# A minibinder against a halobacterial UPF0146 protein

The target is the UPF0146 protein SAMN04488065_1324 from Halobacteria, or possibly one domain of it: MTAPRTDLADRLAAYDRLLEVGVGHRPEVAAALADAGATVTAIDVVDATVPDGVEFVRDDVVARRDAIEGGASPPEHYRVDAVYGLNLPAELQRPVLDVARAVGADFLFTTLGFEEPVVPVERESVGRETLYVARSR

The starting design is a 91-residue minibinder: SNPIEKIELFERGLELGTILYVGKTIIEEIFDLYKEDPEEAKKELKEVYKEAKKIFKENKKKLSKRNRKYAKRVIKRYKLLAKQYGVKVPN

Predicted structure:
Amino acid sequence: MTAPRTDLADRLAAYDRLLEVGVGHRPEVAAALADAGATVTAIDVVDATVPDGVEFVRDDVVARRDAIEGGASPPEHYRVDAVYGLNLPAELQRPVLDVARAVGADFLFTTLGFEEPVVPVERESVGRETLYVARSR
Amino acid sequence: SNPIEKIELFERGLELGTILYVGKTIIEEIFDLYKEDPEEAKKELKEVYKEAKKIFKENKKKLSKRNRKYAKRVIKRYKLLAKQYGVKVPN
């Protein structure tokens, strides 16, 4: 496997129930988490193919954040221990953080390219990557 | 598929989520290419930036004000990545 994020999957496996935002065409971390026994839902605004151990839901996290702020109940797949995003565009950091806080989940992400975080986070070195963490408590 | 083919999805996908998705996916593919062939990745990034600007200029009136803002952010992200790789691109 030329680019398995094994160290990230090992770190995220600390959580039992996870939501991946922006899975795109890269479900390998979600698949590894599911193989390790986690419950993983992956979302994106475009349809994606995921392995059998991962649930996929077509969902717009920005629209979801707005609905929850307006009083809607979060869908079941948002009722997780952690929400994470890999190579997460900076524009999504605040919306995803808002959703994670609303459901009492930790928010973990890696940035896209050379971008810096734009929300309050702690940083962890995980393999050769930097993982940014916003704990719910 | 390759970054140039994905930029055509950018033109078709004028919704916010699609704009951000295409931007993310293209950068991920450039990043993977950079690991294998940095000089080719730099060339692809320059072409992606130029084509994204062209498609944006040709289609911006079809975008809402909010979506024009996000499309400009995606194009700026390509420019910033080019700067980080030492690739000169037109303004």

The site consists mostly of target loops. It offers exposed backbone at Gly22 and Leu86, a positive charge at Arg26, negative charges at Asp44, Glu91 and Glu115, and nonpolar surface at Val45, Pro89, Leu92, Leu112 and Phe114. The binder meets it with helices 2 and 4.

All structures and effects on binding described here come from computation rather than experiment. Each variant is made from, and compared with, the best design so far, called the parent.

## 1. Lys24Thr

Binder Lys24, in helix 2, hydrogen-bonds to the backbone of target Gly22 and Leu86 and lies against Asn87, Pro89 and Leu112. With threonine here, predicted affinity decreases sharply, and no reliable bound arrangement emerges. Threonine is probably too short to reach the backbone groups that receive the lysine's ammonium tip.

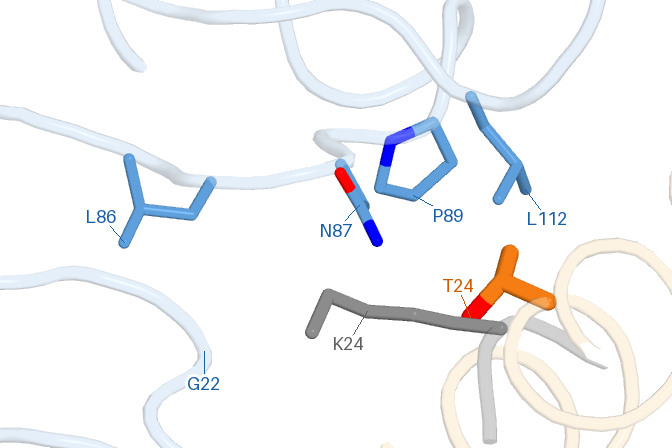
Lys24Thr, with the old side chain in gray, the new one in orange, and target Gly22, Leu86, Asn87, Pro89 and Leu112 in blue. In every panel, a dashed line is a polar contact in that particular model; a bond that most other predictions lack is treated as absent in the text.

## 2. Leu81Ile

Isoleucine replaces a helix 4 leucine that rests against target Phe114. The variant scores below the parent, and its placement is uncertain. The side chains are isomers, so the likely cause is shape: branching next to the backbone may suit the helix or the aromatic ring less well.

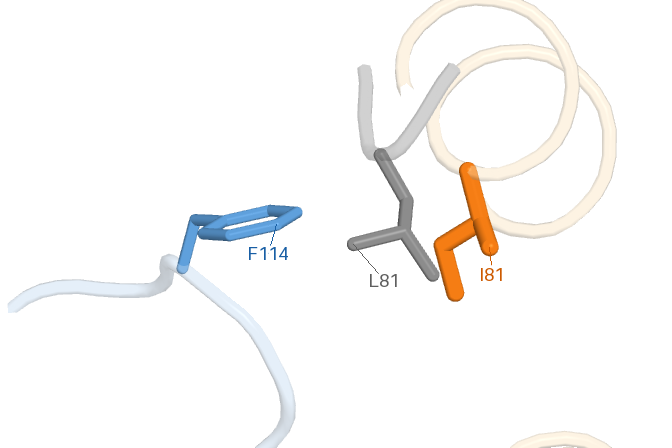
Leu81Ile beside target Phe114.

## 3. Glu28Ile + Arg73Lys

Binder Glu28 engages target Arg26 through a salt bridge, packing and a backbone hydrogen bond, and also hydrogen-bonds to target Asn87. Binder Arg73 pairs with target Glu91. Predicted binding is much weaker after the double mutation, with no dependable docking. Lysine keeps a positive charge while isoleucine has no polar group, so position 28 is the likelier cause, although this variant cannot separate the two.

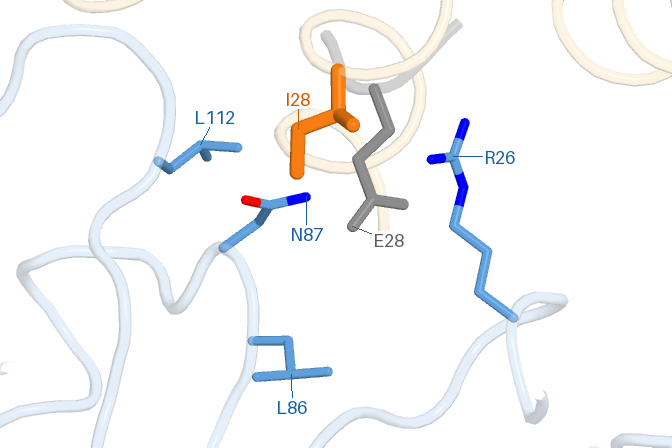
Glu28Ile, laid onto the parent's pose, with target Arg26, Leu86, Asn87 and Leu112.

## 4. Tyr70Arg

Binder Tyr70, in helix 4, leans on target Glu91. Arginine in its place decreases predicted affinity and leaves the complex poorly defined. A new salt bridge is chemically plausible, but binder Arg73 and Arg77 already serve that glutamate, and more positive charge may not repay the loss of the ring.

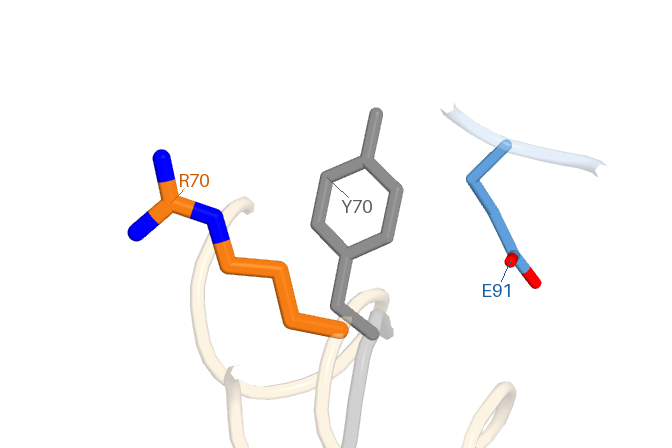
Tyr70Arg, superposed on the parent's pose, near target Glu91.

## 5. Glu28Ser + Arg77Asn

Both mutations replace charged residues with shorter, neutral ones. Binder Glu28 pairs with target Arg26, while binder Arg77 forms salt bridges with target Glu91 and Glu115 and touches Leu112. The modelled interface deteriorates severely, and new contacts cannot be assigned. Loss of charge pairing on both helices is a plausible cause, with each mutation's share unknown.

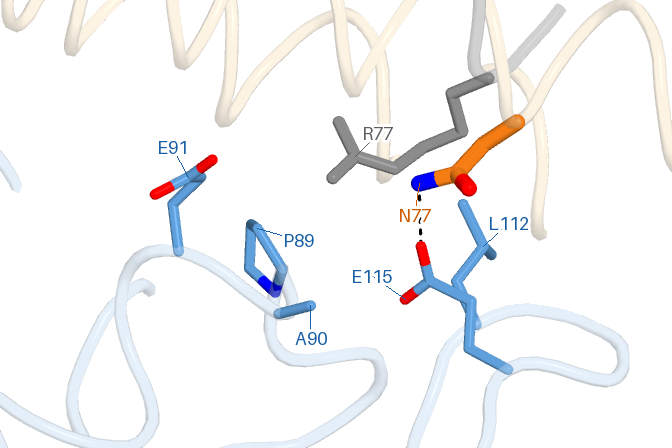
Arg77Asn among target Pro89, Glu91, Leu112 and Glu115.

## 6. Glu28Ala

Alanine removes the binder carboxylate that faces target Arg26 and Asn87. This variant scores far below the parent and finds no settled position. Losing Glu28 alone is therefore enough for a large predicted penalty. Since alanine suits helices well, the missing contacts are a likelier explanation than a damaged fold.

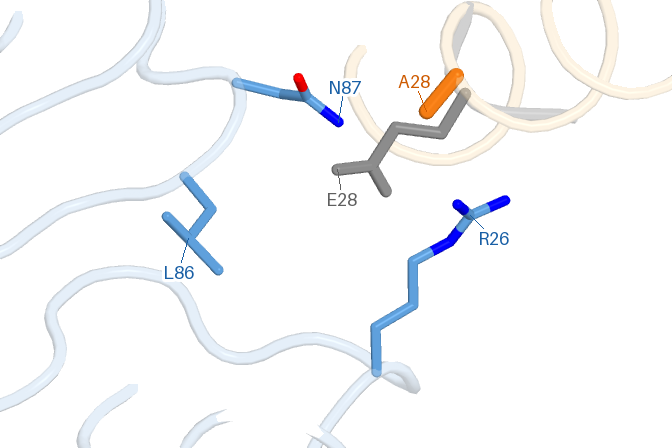
Glu28Ala, laid onto the parent's pose, with target Arg26, Leu86 and Asn87.

## 7. Glu28Gln + Gln84Met

The binder glutamate facing target Arg26 becomes an amide, and Gln84, which touches target Phe114, becomes methionine. Predicted affinity decreases greatly, and the binding mode is unresolved. Glutamine retains the length and some hydrogen-bonding ability of glutamate, suggesting that the charge itself matters, though methionine may contribute.

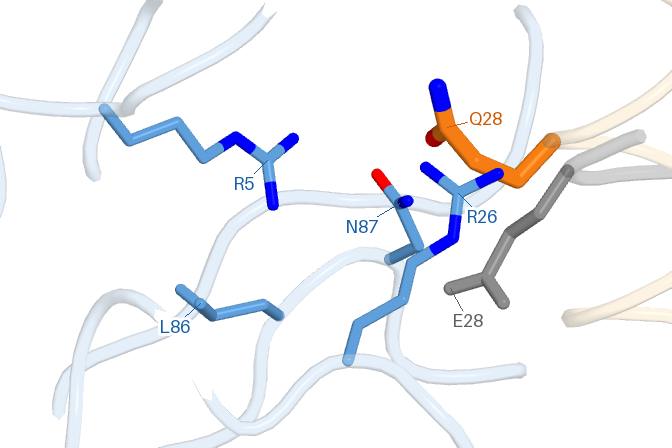
Glu28Gln, overlaid on the parent's pose, with target Arg5, Arg26, Leu86 and Asn87.

## 8. Tyr85Asn

Binder Tyr85, in helix 4, has no persistent contact with the target. With asparagine here, predicted binding is weaker and the docking uncertain. Interface contacts do not explain this; the ring may support the binder's own fold.

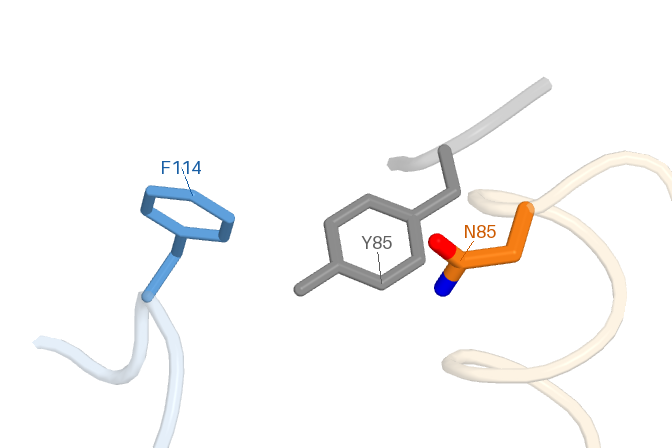
Tyr85Asn, shown with target Phe114.

## 9. Glu28Arg + Leu81Phe

One mutation reverses the charge facing target Arg26, and the other puts an aromatic ring where leucine meets target Phe114. The modelled interface deteriorates markedly, leaving no trustworthy geometry. Repulsion between the arginines is a likely factor, and the phenylalanine cannot be judged separately.

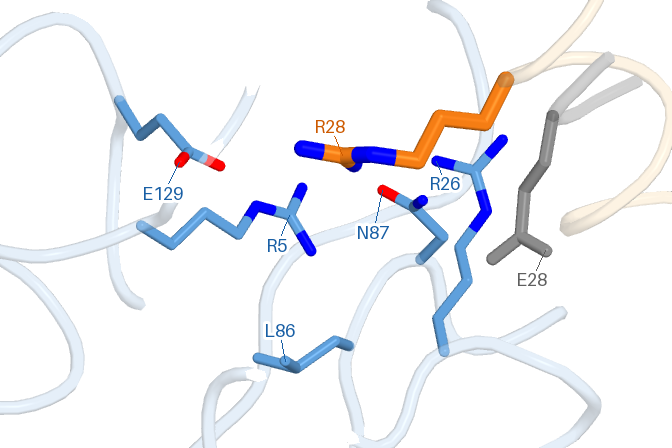
Glu28Arg, laid onto the parent's pose, with target Arg5, Arg26, Asn87 and Glu129.

## 10. Leu20Tyr + Leu63Val

Binder Leu20 sits against target Glu91 and Leu92, whereas Leu63 lies in a binder loop without lasting target contact. Predicted affinity is essentially unchanged, and the parent is kept. Tyr20 retains the leucine's partners and reaches target Val62, while Val63 stays out of contact. Elsewhere, binder Glu29 gains a hydrogen bond to target His25. Position 20 appears to have room for a ring, but the added contacts bring no net advantage.

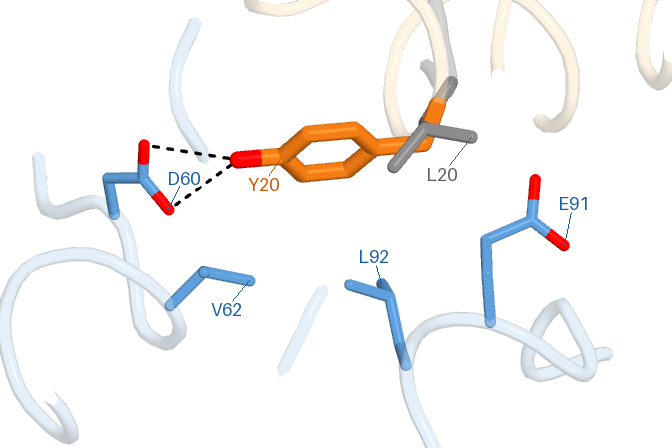
Leu20Tyr with target Asp60, Val62, Glu91 and Leu92.

## 11. Gly17Val + Arg77Phe

Gly17, in a binder loop, only grazes target Val45, and binder Arg77 bridges target Glu91 and Glu115. With both made hydrophobic, predicted binding is far weaker and no clear pose remains. Valine may strain a loop that relies on glycine's flexibility, and phenylalanine offers the acids no polar partner. Either or both could be responsible.

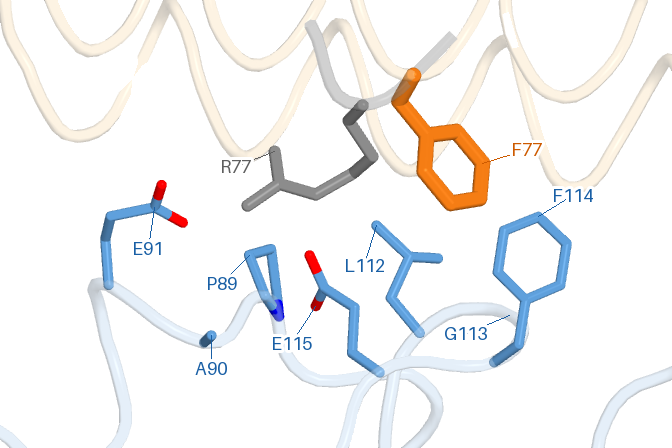
Arg77Phe among target Pro89, Glu91, Leu112, Phe114 and Glu115.

## 12. Lys6Thr + Arg77Tyr

Threonine replaces Lys6, a helix 1 residue with no regular target partner, and tyrosine replaces the arginine between target Glu91 and Glu115. The variant scores below the parent and cannot be placed reliably. The hydroxyl presumably fails to compensate for the lost salt bridges, although an effect of Thr6 is not excluded.

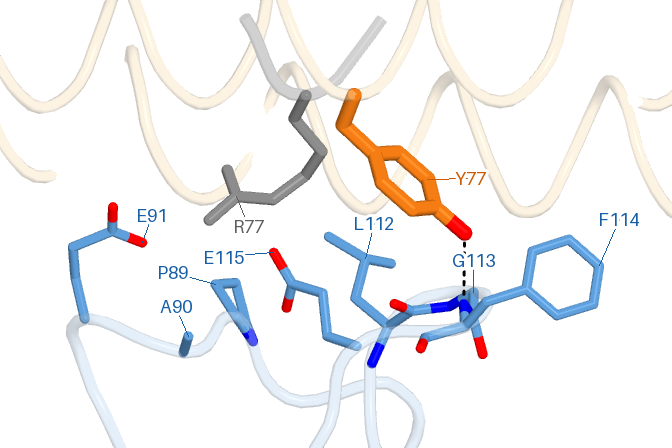
Arg77Tyr with target Pro89, Glu91, Leu112, Phe114 and Glu115.

## 13. Arg77Ala

Alanine truncates the side chain that reaches target Glu91, Leu112 and Glu115. Predicted affinity decreases, and the bound orientation becomes doubtful. The arginine's contacts thus seem useful in this parent, though removing them costs less than the same truncation of binder Glu28.

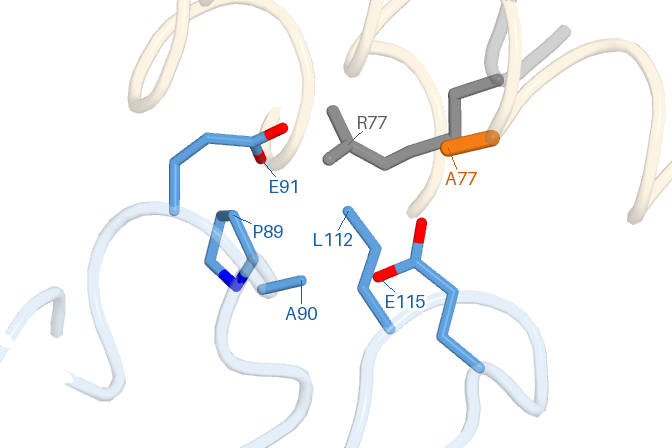
Arg77Ala near target Pro89, Glu91, Leu112 and Glu115.

## 14. Lys35Glu

This mutation reverses the charge of a helix 2 lysine that makes no sustained target contact. Predicted affinity increases greatly, and the variant becomes the parent. Glu35 now lies against target Thr2, a modest contact that hardly explains so large a change. Electrostatics may contribute: position 35 continues the helical face bearing binder Glu28 and Asp32, and a more negative face could better complement the region around target Arg26.

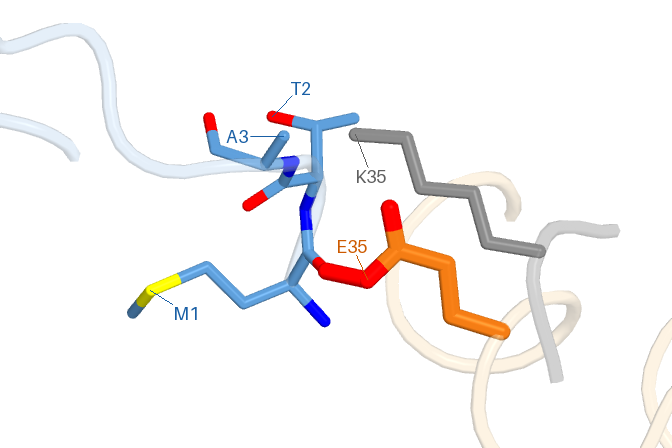
Lys35Glu beside target Met1, Thr2 and Ala3.

## 15. Asp32Gln

In the parent, which now carries Glu35, binder Asp32 forms a salt bridge with target Arg26. The glutamine variant scores about level with it and is not carried forward. Gln32 only brushes target Thr2 and Arg26. Binder Glu28 loses its backbone hydrogen bond to target Arg26, while binder Arg77 gains contact with target Leu112. The salt bridge at position 32 appears dispensable.

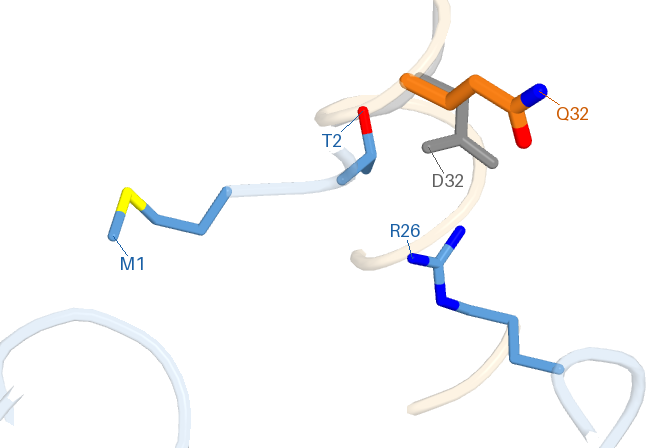
Asp32Gln with target Met1, Thr2 and Arg26.

## 16. Tyr21Val + Arg73His

In this parent, binder Tyr21 contacts target Val45 and Leu92 and hydrogen-bonds to Asp60, while binder Arg73 forms a salt bridge with target Glu91. Together the mutations make predicted binding weaker. Val21 keeps only the contact with target Val45, and His73 still touches target Glu91, with a hydrogen bond in place of the ion pair. Shorter reach, lost charge or both may account for the decline.

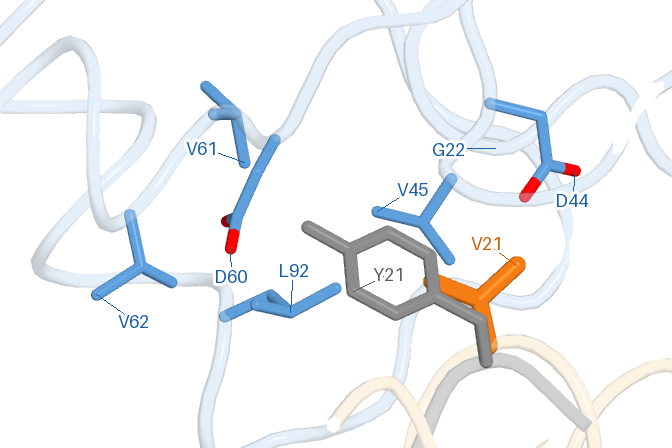
Tyr21Val among target Gly22, Asp44, Val45, Asp60 and Leu92.

## 17. Asp32Glu

The binder acid paired with target Arg26 is lengthened by one methylene group. The modelled interface deteriorates. Glu32 keeps the salt bridge and binder Phe31 gains contact with target Gly113, but binder Glu28 loses its backbone hydrogen bond. That bond also disappears with Asp32Gln, at no net cost, so it is an incomplete explanation. Holding the ion pair with a longer side chain may impose a less favorable geometry.

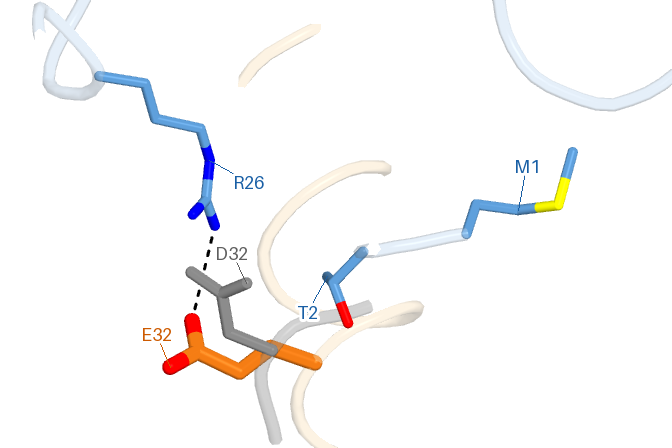
Asp32Glu beside target Met1, Thr2 and Arg26.

## 18. Glu28Gln + Glu29Leu

Adjacent binder acids lose their charge: Glu28, which contacts target Arg26 and Asn87, and Glu29, which hydrogen-bonds to target His25 in this parent. Predicted affinity decreases steeply, with no convincing complex. Leucine cannot make that hydrogen bond and may share responsibility, but the result matches every earlier variant lacking Glu28.

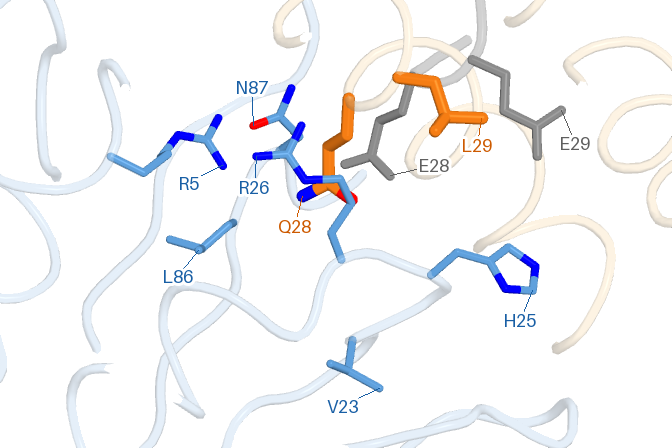
Glu28Gln + Glu29Leu with target Arg5, His25, Arg26 and Asn87.

## 19. Thr25Tyr + Arg77Asn

Binder Thr25 touches target His25, and binder Arg77 lies against target Pro89 while pairing with Glu91 and Glu115. With tyrosine and asparagine in these positions, predicted binding is stronger, and both mutations are kept.

Tyr25 rests on target Gly24 and hydrogen-bonds to Asp44. Asn77 meets target Phe114 and hydrogen-bonds to Glu115. Elsewhere, binder Tyr21 gains contact with target Gly22, and binder Leu80 takes over from Gln84 against target Phe114.

Glycine leaves room for a ring to approach the backbone, which may let the tyrosine hydroxyl reach the aspartate. Asparagine preserves a polar link to the acidic patch, so the new contacts together may outweigh the lost salt bridges. Neither mutation can be credited alone, and Arg77Asn also occurs in variant 5, where it accompanies the loss of Glu28.

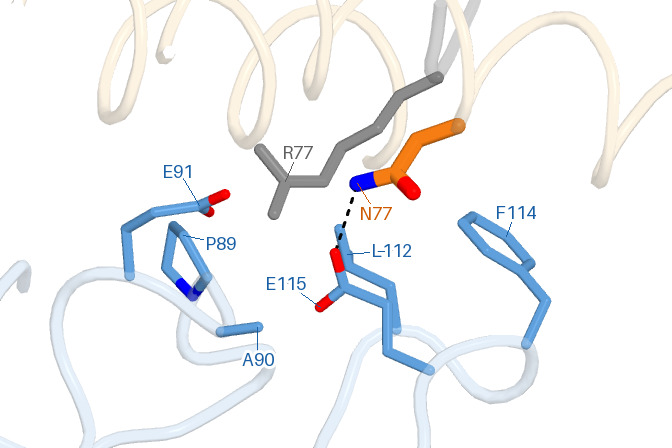
Arg77Asn with target Pro89, Glu91, Leu112, Phe114 and Glu115.

## The final design

The best design is Thr25Tyr + Lys35Glu + Arg77Asn, which scores far above the starting design and has a confidently modelled interface.

Its sequence is: SNPIEKIELFERGLELGTILYVGKYIIEEIFDLYEEDPEEAKKELKEVYKEAKKIFKENKKKLSKRNRKYAKRVIKNYKLLAKQYGVKVPN

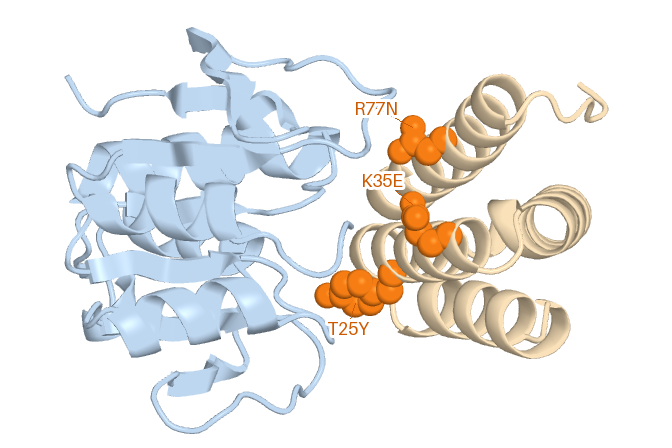
The final complex, with the target in pale blue, the binder in pale orange and the side chains that differ from the start as orange spheres.

## What this target wants from a binder

The predictions favor a helix 2 anchored by Lys24, whose long cationic side chain reaches the backbone of target Gly22 and Leu86, and by Glu28, whose carboxylate faces target Arg26 and Asn87. Around these anchors, the best model places tyrosine at binder position 21 against target Val45 and Leu92, and another at 25 against target Gly24 and Asp44. Binder position 20 appears to accept leucine or tyrosine, and 32 accepts aspartate or glutamine. Glutamate is strongly preferred to lysine at 35, although it is not among the final interface contacts.

On helix 4, the predictions favor keeping Tyr70 and Arg73 against target Glu91, and leucines at 80 and 81 against target Phe114. Binder position 77 does best with a polar partner for target Glu115: arginine, or asparagine in the company of Tyr25 and Glu35.

The changes most clearly disfavored are shortening Lys24 to threonine and replacing Glu28. Smaller predicted penalties argue against Asp32Glu, Tyr70Arg, Arg77Ala and Leu81Ile, and against Tyr85Asn, even though that tyrosine has no steady partner on the target.